Edits to a nanobody directed at a DUF503 domain-containing protein

The target was a DUF503 domain-containing protein from Bacillota.

Target sequence: MYIVYGKIELFLPYCGSLKEKRKVVNSIVDRVRKRFNISIAEAGYHDLWQRTVLGFAAVADGEKKAEMVASVIQETVEGSDDPLEIIAWDVEIVPYHD

Starting nanobody, numbered sequentially rather than by an antibody scheme: QVQLQESGGGLVQAGGSLRLSCTTSGFTPSILAESWFRQAPGEEREFVGAINRTGSSTDYADSVKGRFTISRDNAKNTFYLQMNSLKTEDTAVYYCAAGNRNPRAARNEAYIDYWGQGTQVTVSS

In silico complex, binder last:
């Protein structure tokens, strides 16, 4: 069993309010959740209109599937209909032994 | 861990063209952007250009804009530097690089996590 976890930092150039940011963030989160059984939520910059950090974690039953999950998260976020830029990407894949 | 290997360096006459390749292997899902740097003898290593993993974003040093193009082939885990209209000033060791920051931030070597070993490009007059 493997754990995939990490963070993705985004710049949202056209958000002009927290309400607009929350709409964009919720859309991204919903798209990722449709692809995977995954925990994902805003983990930083809650009070900024144009910045967010999304934290995520998932379980995978194989190393190759864990790698695919990581790749598809990055691709799904990059493919958002809302304009955004991925500023930073951190991901770890660890075996879980107990 | 990620491993990078350059190929395609060599000798070319001024005004000519050359294409460098960089093959990536290992845990490539950790990469956000891939880039090229170069180092001439006696100089500090300098940024050439970068591309993100989806190919949707690029950045280039002013000295190479319009002459150099970065592209990628995700099926081969390879990215390329197409160098056109080469000048003697382009003579350098070229390094491929990768990291977890966007192309604009990848200008700063502090954000580069992985380096290739370098390939020599020599432009003769």
């Amino acid at each position: 069993m493997y754990i995939v976890y990490g963070k993705i930092e985004l710049f949202l150039p056209y958000c002009g309010s927290l309400k607009e940011k929350r709409k964009v963030v919720n859309s991204i989160v919903d798209r990722v959740r449709k692809r995977f059984n995954i925990s994902i939520a805003e983990a930083g910059y809650h009070d900024l209109w144009q910045r967010t950090v999304l934290g995520f974690a998932a379980v995978a039953d194989g190393e190759k599937k864990a790698e695919m999950v990581a790749s598809v998260i990055q691709e799904t976020v990059e493919g958002s209909d809302d304009p955004l830029e991925i500023i930073a990407w951190d991901v770890e894949i660890v075996p879980y032994h107990d | 861990q990620v491993q990078l290997q350059e190929s395609g360096g060599g000798l070319v006459q001024a005004g000519g063209s050359l294409r460098l390749s960089c093959t990536t292997s290992g845990f490539t899902p950790s990469i956000l952007a891939e880039s090229w740097f170069r180092q001439a003898p006696g100089e500090e290593r300098e940024f050439v250009g970068a591309i993100n993993r989806t190919g949707s974003s690029t950045d280039y040093a002013d000295s190479v804009k319009g002459r150099f193009t970065i592209s990628r082939d995700n099926a081969k885990n390879t990215f390329y530097l197409q160098m056109n209209s080469l000048k003697t000033e382009d003579t350098a060791v070229y390094y491929c690089a990768a990291g977890n920051r966007n192309p604009r931030a990848a200008r700063n070597e502090a954000y580069i996590d992985y380096w290739g070993q370098g390939t020599q490009v020599t432009v003769s007059s």

All structures and outcomes described here were computed predictions, and none was measured in an experiment.

(1) The CDR2 edit S56→R was predicted to make the nanobody bind more tightly than the starting design. The serine had formed a hydrogen bond with E78, on a target helix, whereas the arginine packed against that glutamate. A longer, positively charged side chain may have suited this acidic spot, although no salt bridge was seen. The edit was carried forward.

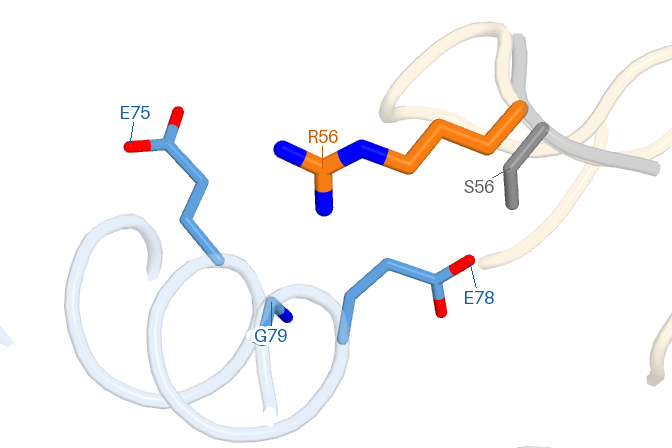
The S56→R edit near target E75, E78 and G79, with the old side chain in gray, the new one in orange and target residues in blue. Each close-up shows one of several predicted models, with close polar atoms joined by dashes; the text goes by what most predictions agree on, which may be fewer bonds.

(2) With I31→S in CDR1, the mutant was predicted to bind far more weakly than the best design so far. Binder I31 had made a backbone hydrogen bond to target Q74, and the mutant could not be placed reliably on the target. Since serine offers the same backbone groups, that bond did not explain the loss. A bulky nonpolar side chain may have helped hold the loop in shape, and I31 was retained.

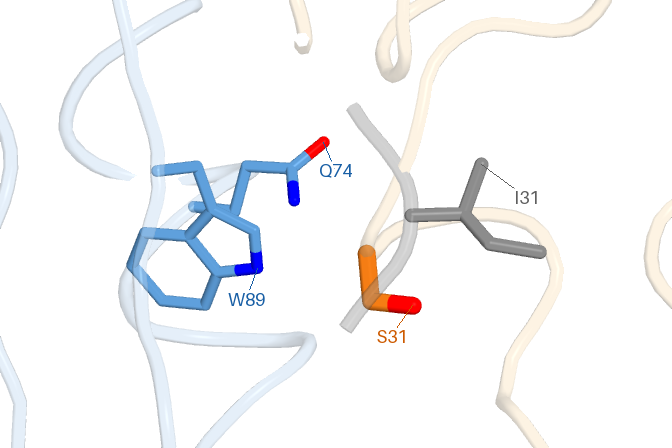
The I31→S edit, overlaid on the earlier design's pose, with target Q74 and W89.

(3) S30→A, also in CDR1, left predicted binding about the same as in the best design so far. Serine and alanine both only grazed target W89 and V91, which suggested that the serine hydroxyl contributed little to the interface. The edit was not kept.

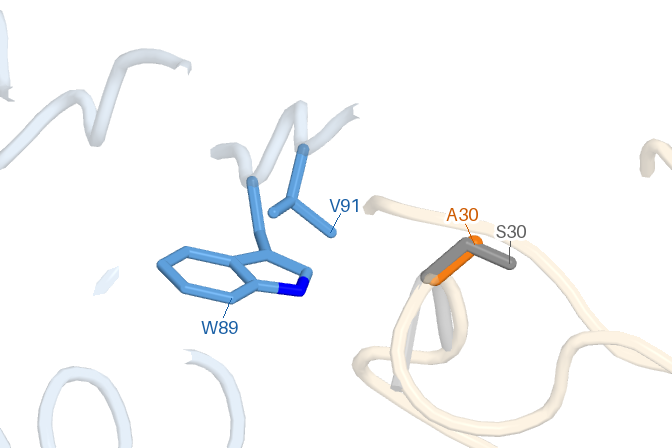
The S30→A edit beside target W89 and V91.

(4) A mutant combining F27→L in CDR1 with T54→S in CDR2 was predicted to bind much more weakly than the best design so far. Binder F27 had rested against target E67, V91 and I93, and binder T54 against target E78, but the mutant had no dependable binding position. Replacing the aromatic ring and removing the threonine methyl group could each have cost packing surface. Their effects could not be separated, and both edits were dropped.

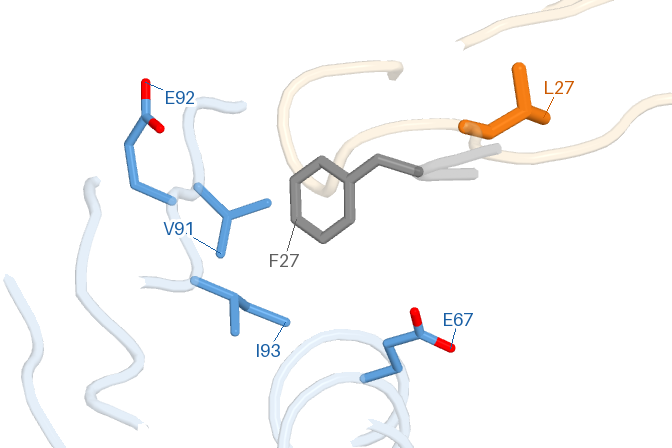
The F27→L edit, overlaid on the earlier design's pose, with target E67, V91, E92 and I93.

(5) The CDR1 mutant P29→A was predicted to bind more tightly than the best design so far. Proline had packed against target E67, whereas alanine lay against S71, about one turn along the same helix. The backbone hydrogen bond to target W89 persisted. A small residue free of the proline ring may have let the loop settle more comfortably between helix and strand. A29 was carried forward alongside R56.

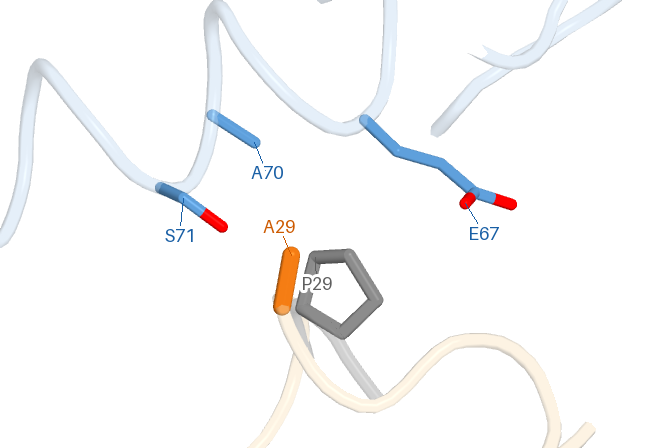
The P29→A edit with target E67, A70 and S71.

(6) When S30→A was made in the design carrying A29 and R56, predicted binding was essentially unchanged. Either side chain again made only glancing contact with target W89 and V91, so replacing the neighboring proline had apparently given this position no greater role. S30 stayed.

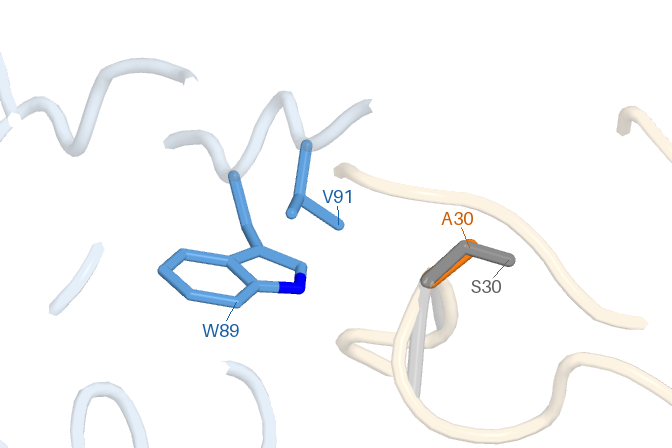
The S30→A edit with target W89 and V91.

(7) F27→I gave a mutant predicted to bind far more weakly than the best design so far. Phenylalanine had spanned E67 on the target helix and V91 and I93 on the target strand. Isoleucine packed against target E63 and E67 and lost both nonpolar partners. Its shorter, branched side chain probably could not cover the hydrophobic patch as the flat ring had, suggesting that hydrophobicity alone was insufficient here. F27 was retained.

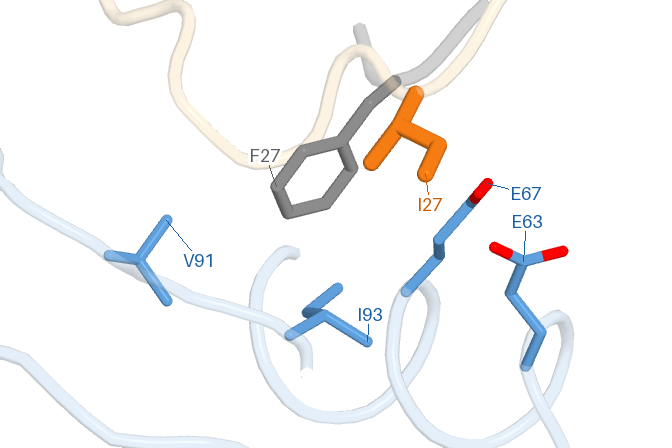
The F27→I edit with target E63, E67, V91 and I93.

(8) Together, R53→N in CDR2 and N102→Q in CDR3 were predicted to make the nanobody bind much more weakly than the best design so far. Binder R53 had only brushed target Q74. Binder N102 had hydrogen-bonded to target E85 and had both packed against target I87 and paired with its backbone. No reliable complex emerged for the mutant. The extra methylene of glutamine may have upset a close fit along the strand, but the loss could not be assigned to either edit, and neither was kept.

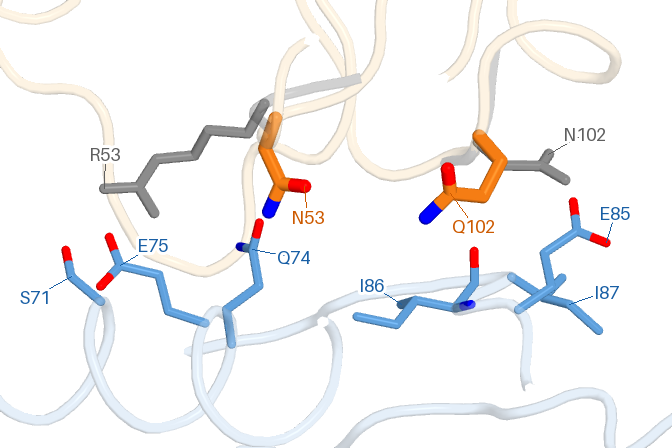
The R53→N and N102→Q edits, overlaid on the earlier design's pose, with target S71, Q74, E75, E85, I86 and I87.

(9) The CDR3 mutant A110→G was predicted to bind about as tightly as the best design so far. Neither residue made lasting contact with the target, so removing the methyl group presumably took nothing from the interface. The edit was not adopted.

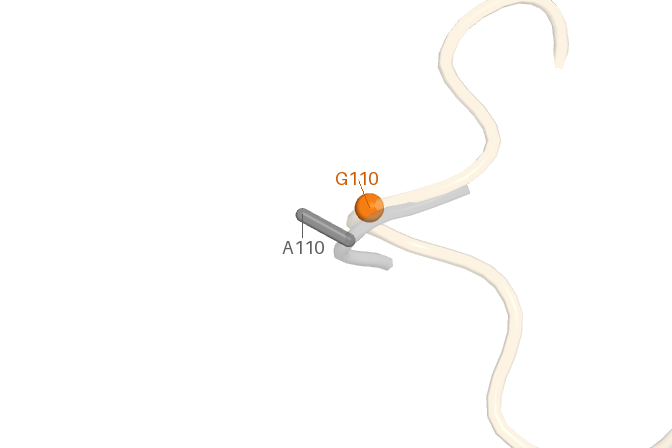
The A110→G edit, with no target residue close enough to be drawn.

(10) With A29→I, the nanobody was predicted to bind more weakly than the best design so far. Isoleucine preserved the backbone hydrogen bond to target W89, but exchanged alanine's contact with target S71 for packing against E67, V91 and I93. These had been the partners of binder F27, which now lost target E67 and picked up E92. The larger side chain thus appeared to compete with the aromatic ring for one patch, so its added contacts brought no net benefit. A29 was retained.

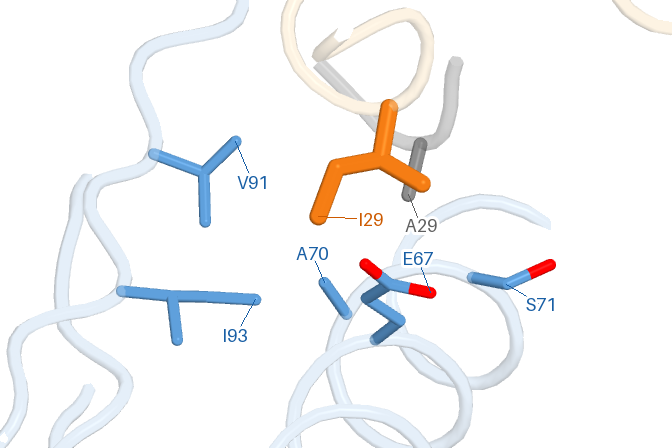
The A29→I edit with target E67, A70, S71, V91 and I93.

(11) Combining S30→A with A110→G made no appreciable difference to predicted binding relative to the best design so far. Binder position 30 still only skimmed target W89 and V91, and position 110 still had no persistent partner on the target. The pair behaved as each edit had alone and was not carried forward.

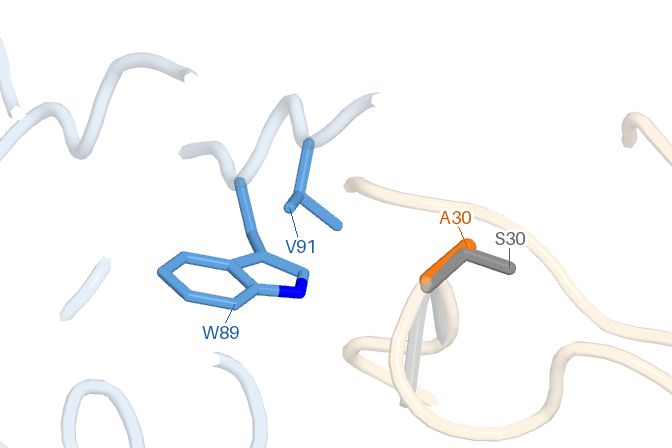
The S30→A edit next to target W89 and V91.

(12) The N102→Y mutant was predicted to bind far more weakly than the best design so far. Asparagine had supplied a hydrogen bond to target E85, along with packing and backbone pairing at target I87. With tyrosine, the nanobody's placement became uncertain. The bulky ring may have kept CDR3 from lying close to the strand, a reading consistent with the earlier mutant that carried glutamine here. N102 remained.

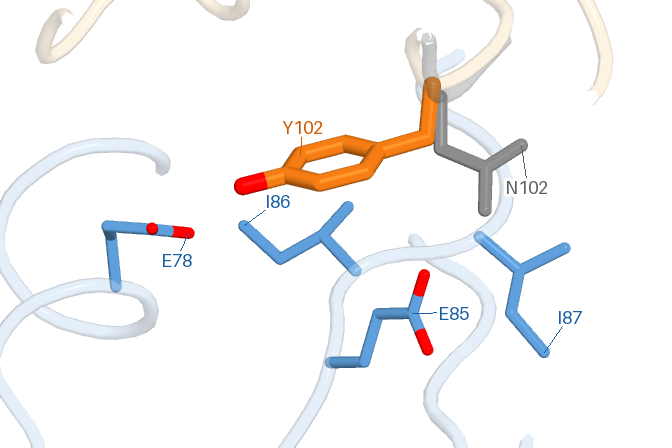
The N102→Y edit, overlaid on the earlier design's pose, with target E78, E85, I86 and I87.

(13) The adjacent CDR3 edits N100→D and R101→T yielded a mutant predicted to bind much more weakly than the best design so far. Binder N100 had paired backbone to backbone with target W89, while its side chain hydrogen-bonded to the W89 backbone and to target D90. Binder R101 had lain against target A88. The mutant's modelled complex was too uncertain to interpret. Aspartate lacks the amide hydrogen-bond donor and may have been repelled by D90, while threonine gave up arginine's reach and charge. Either edit could have been responsible, and both were dropped.

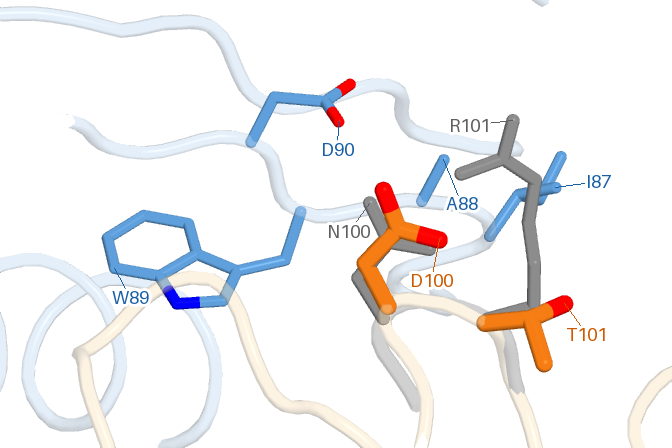
The N100→D and R101→T edits, overlaid on the earlier design's pose, with target I87, A88, W89 and D90.

(14) A mutant combining I31→F in CDR1 with D113→N in CDR3 was predicted to bind more tightly than the best design so far. F31 made the same backbone hydrogen bond to target Q74 as I31 had, and neither residue at binder position 113 engaged the target steadily. The contacts therefore did not explain the gain. The ring may have supported CDR1, or shedding a negative charge may have helped against an acidic site, but neither edit was tested alone. Both were carried forward.

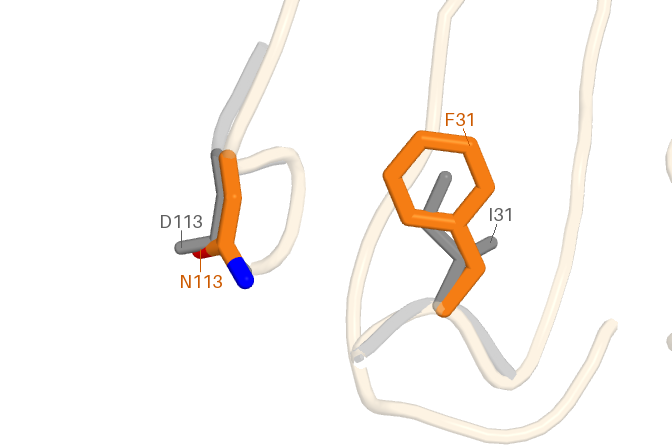
The I31→F and D113→N edits, with no target residue close enough to be drawn.

(15) With S30→I in CDR1 and N100→W in CDR3, the nanobody was predicted to bind far more weakly than the best design so far. Binder S30 had scarcely reached target W89 and V91, whereas N100 had hydrogen-bonded to target W89 and D90. No well-defined binding mode was found for the mutant. Tryptophan was unlikely to reproduce the bonds of a compact amide, although isoleucine might also have crowded the strand. Neither edit was isolated or kept.

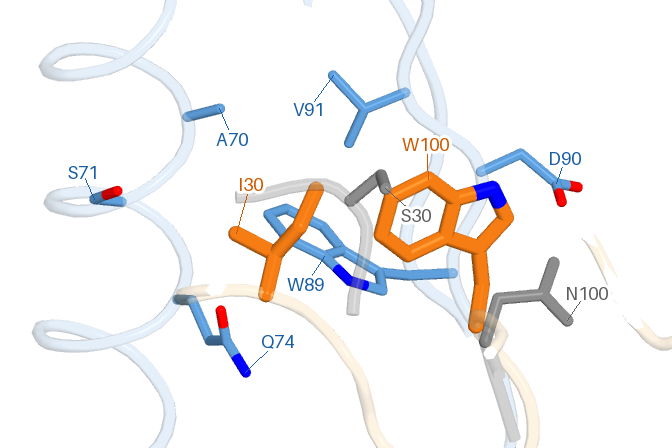
The S30→I and N100→W edits, overlaid on the earlier design's pose, with target A70, S71, Q74, W89, D90 and V91.

(16) The CDR2 mutant N52→I was predicted to bind more weakly than the best design so far. Asparagine had hydrogen-bonded to target E78, which the nonpolar isoleucine hardly touched. Elsewhere, binder R53 lost its packing against target Q74, while binder R104 regained a salt bridge to target E85 that had been present in the starting design. That bridge apparently did not offset the losses in CDR2, and N52 was retained.

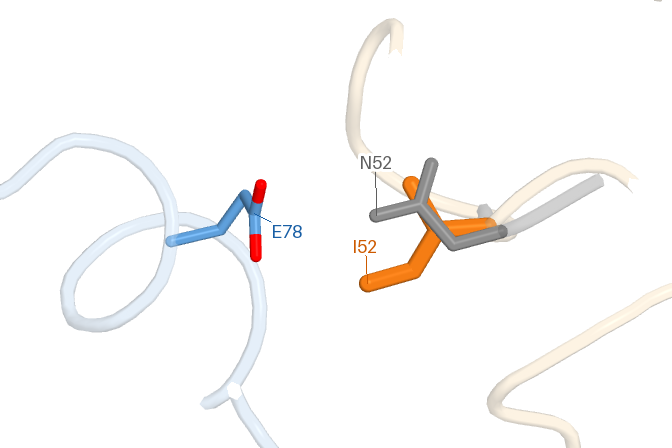
The N52→I edit with target E78.

The best design overall was mutant 14, which carried P29→A, I31→F, S56→R and D113→N. It was predicted to bind far more tightly than the starting nanobody, and its interface was modelled with confidence.

Final sequence: QVQLQESGGGLVQAGGSLRLSCTTSGFTASFLAESWFRQAPGEEREFVGAINRTGRSTDYADSVKGRFTISRDNAKNTFYLQMNSLKTEDTAVYYCAAGNRNPRAARNEAYINYWGQGTQVTVSS

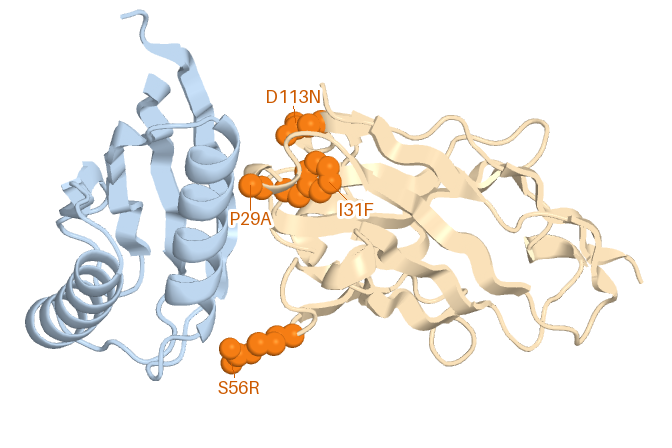
The whole final complex, with the target in pale blue, the binder in pale orange and the side chains that differ from the start as orange spheres.

Taken together, the predictions favored a binder that laid CDR3 along the target strand from E85 to D90. Binder N100 and N102 paired with the backbone of target W89 and I87 and hydrogen-bonded to D90 and E85, respectively, while binder R101 rested on target A88. Compact, neutral amides appeared best suited to positions 100 and 102. Every mutant with a larger or acidic replacement there fared much worse, although only N102→Y was tested alone.

In CDR1, the predictions favored an aromatic ring at position 27 over target E67, V91 and I93, with a small residue at 29 that left it room. Binder positions 29 and 31 bonded through their backbones to target W89 and Q74, and 31 seemed to prefer a bulky nonpolar side chain. Binder L32 covered target I86, A88 and W89 but was never varied.

In CDR2, the favored arrangement had a hydrogen-bonding side chain at position 52 facing target E78, with binder T54 packed against the same glutamate and R53 against target Q74. Arginine was preferred to serine at 56, although it was not among the final design's principal contacts. Alanine at binder position 30 and glycine at 110 made little difference. The predictions argued against aliphatic replacements for F27, bulk at 29, serine at 31, a nonpolar residue at 52, and giving up the asparagine at either 100 or 102.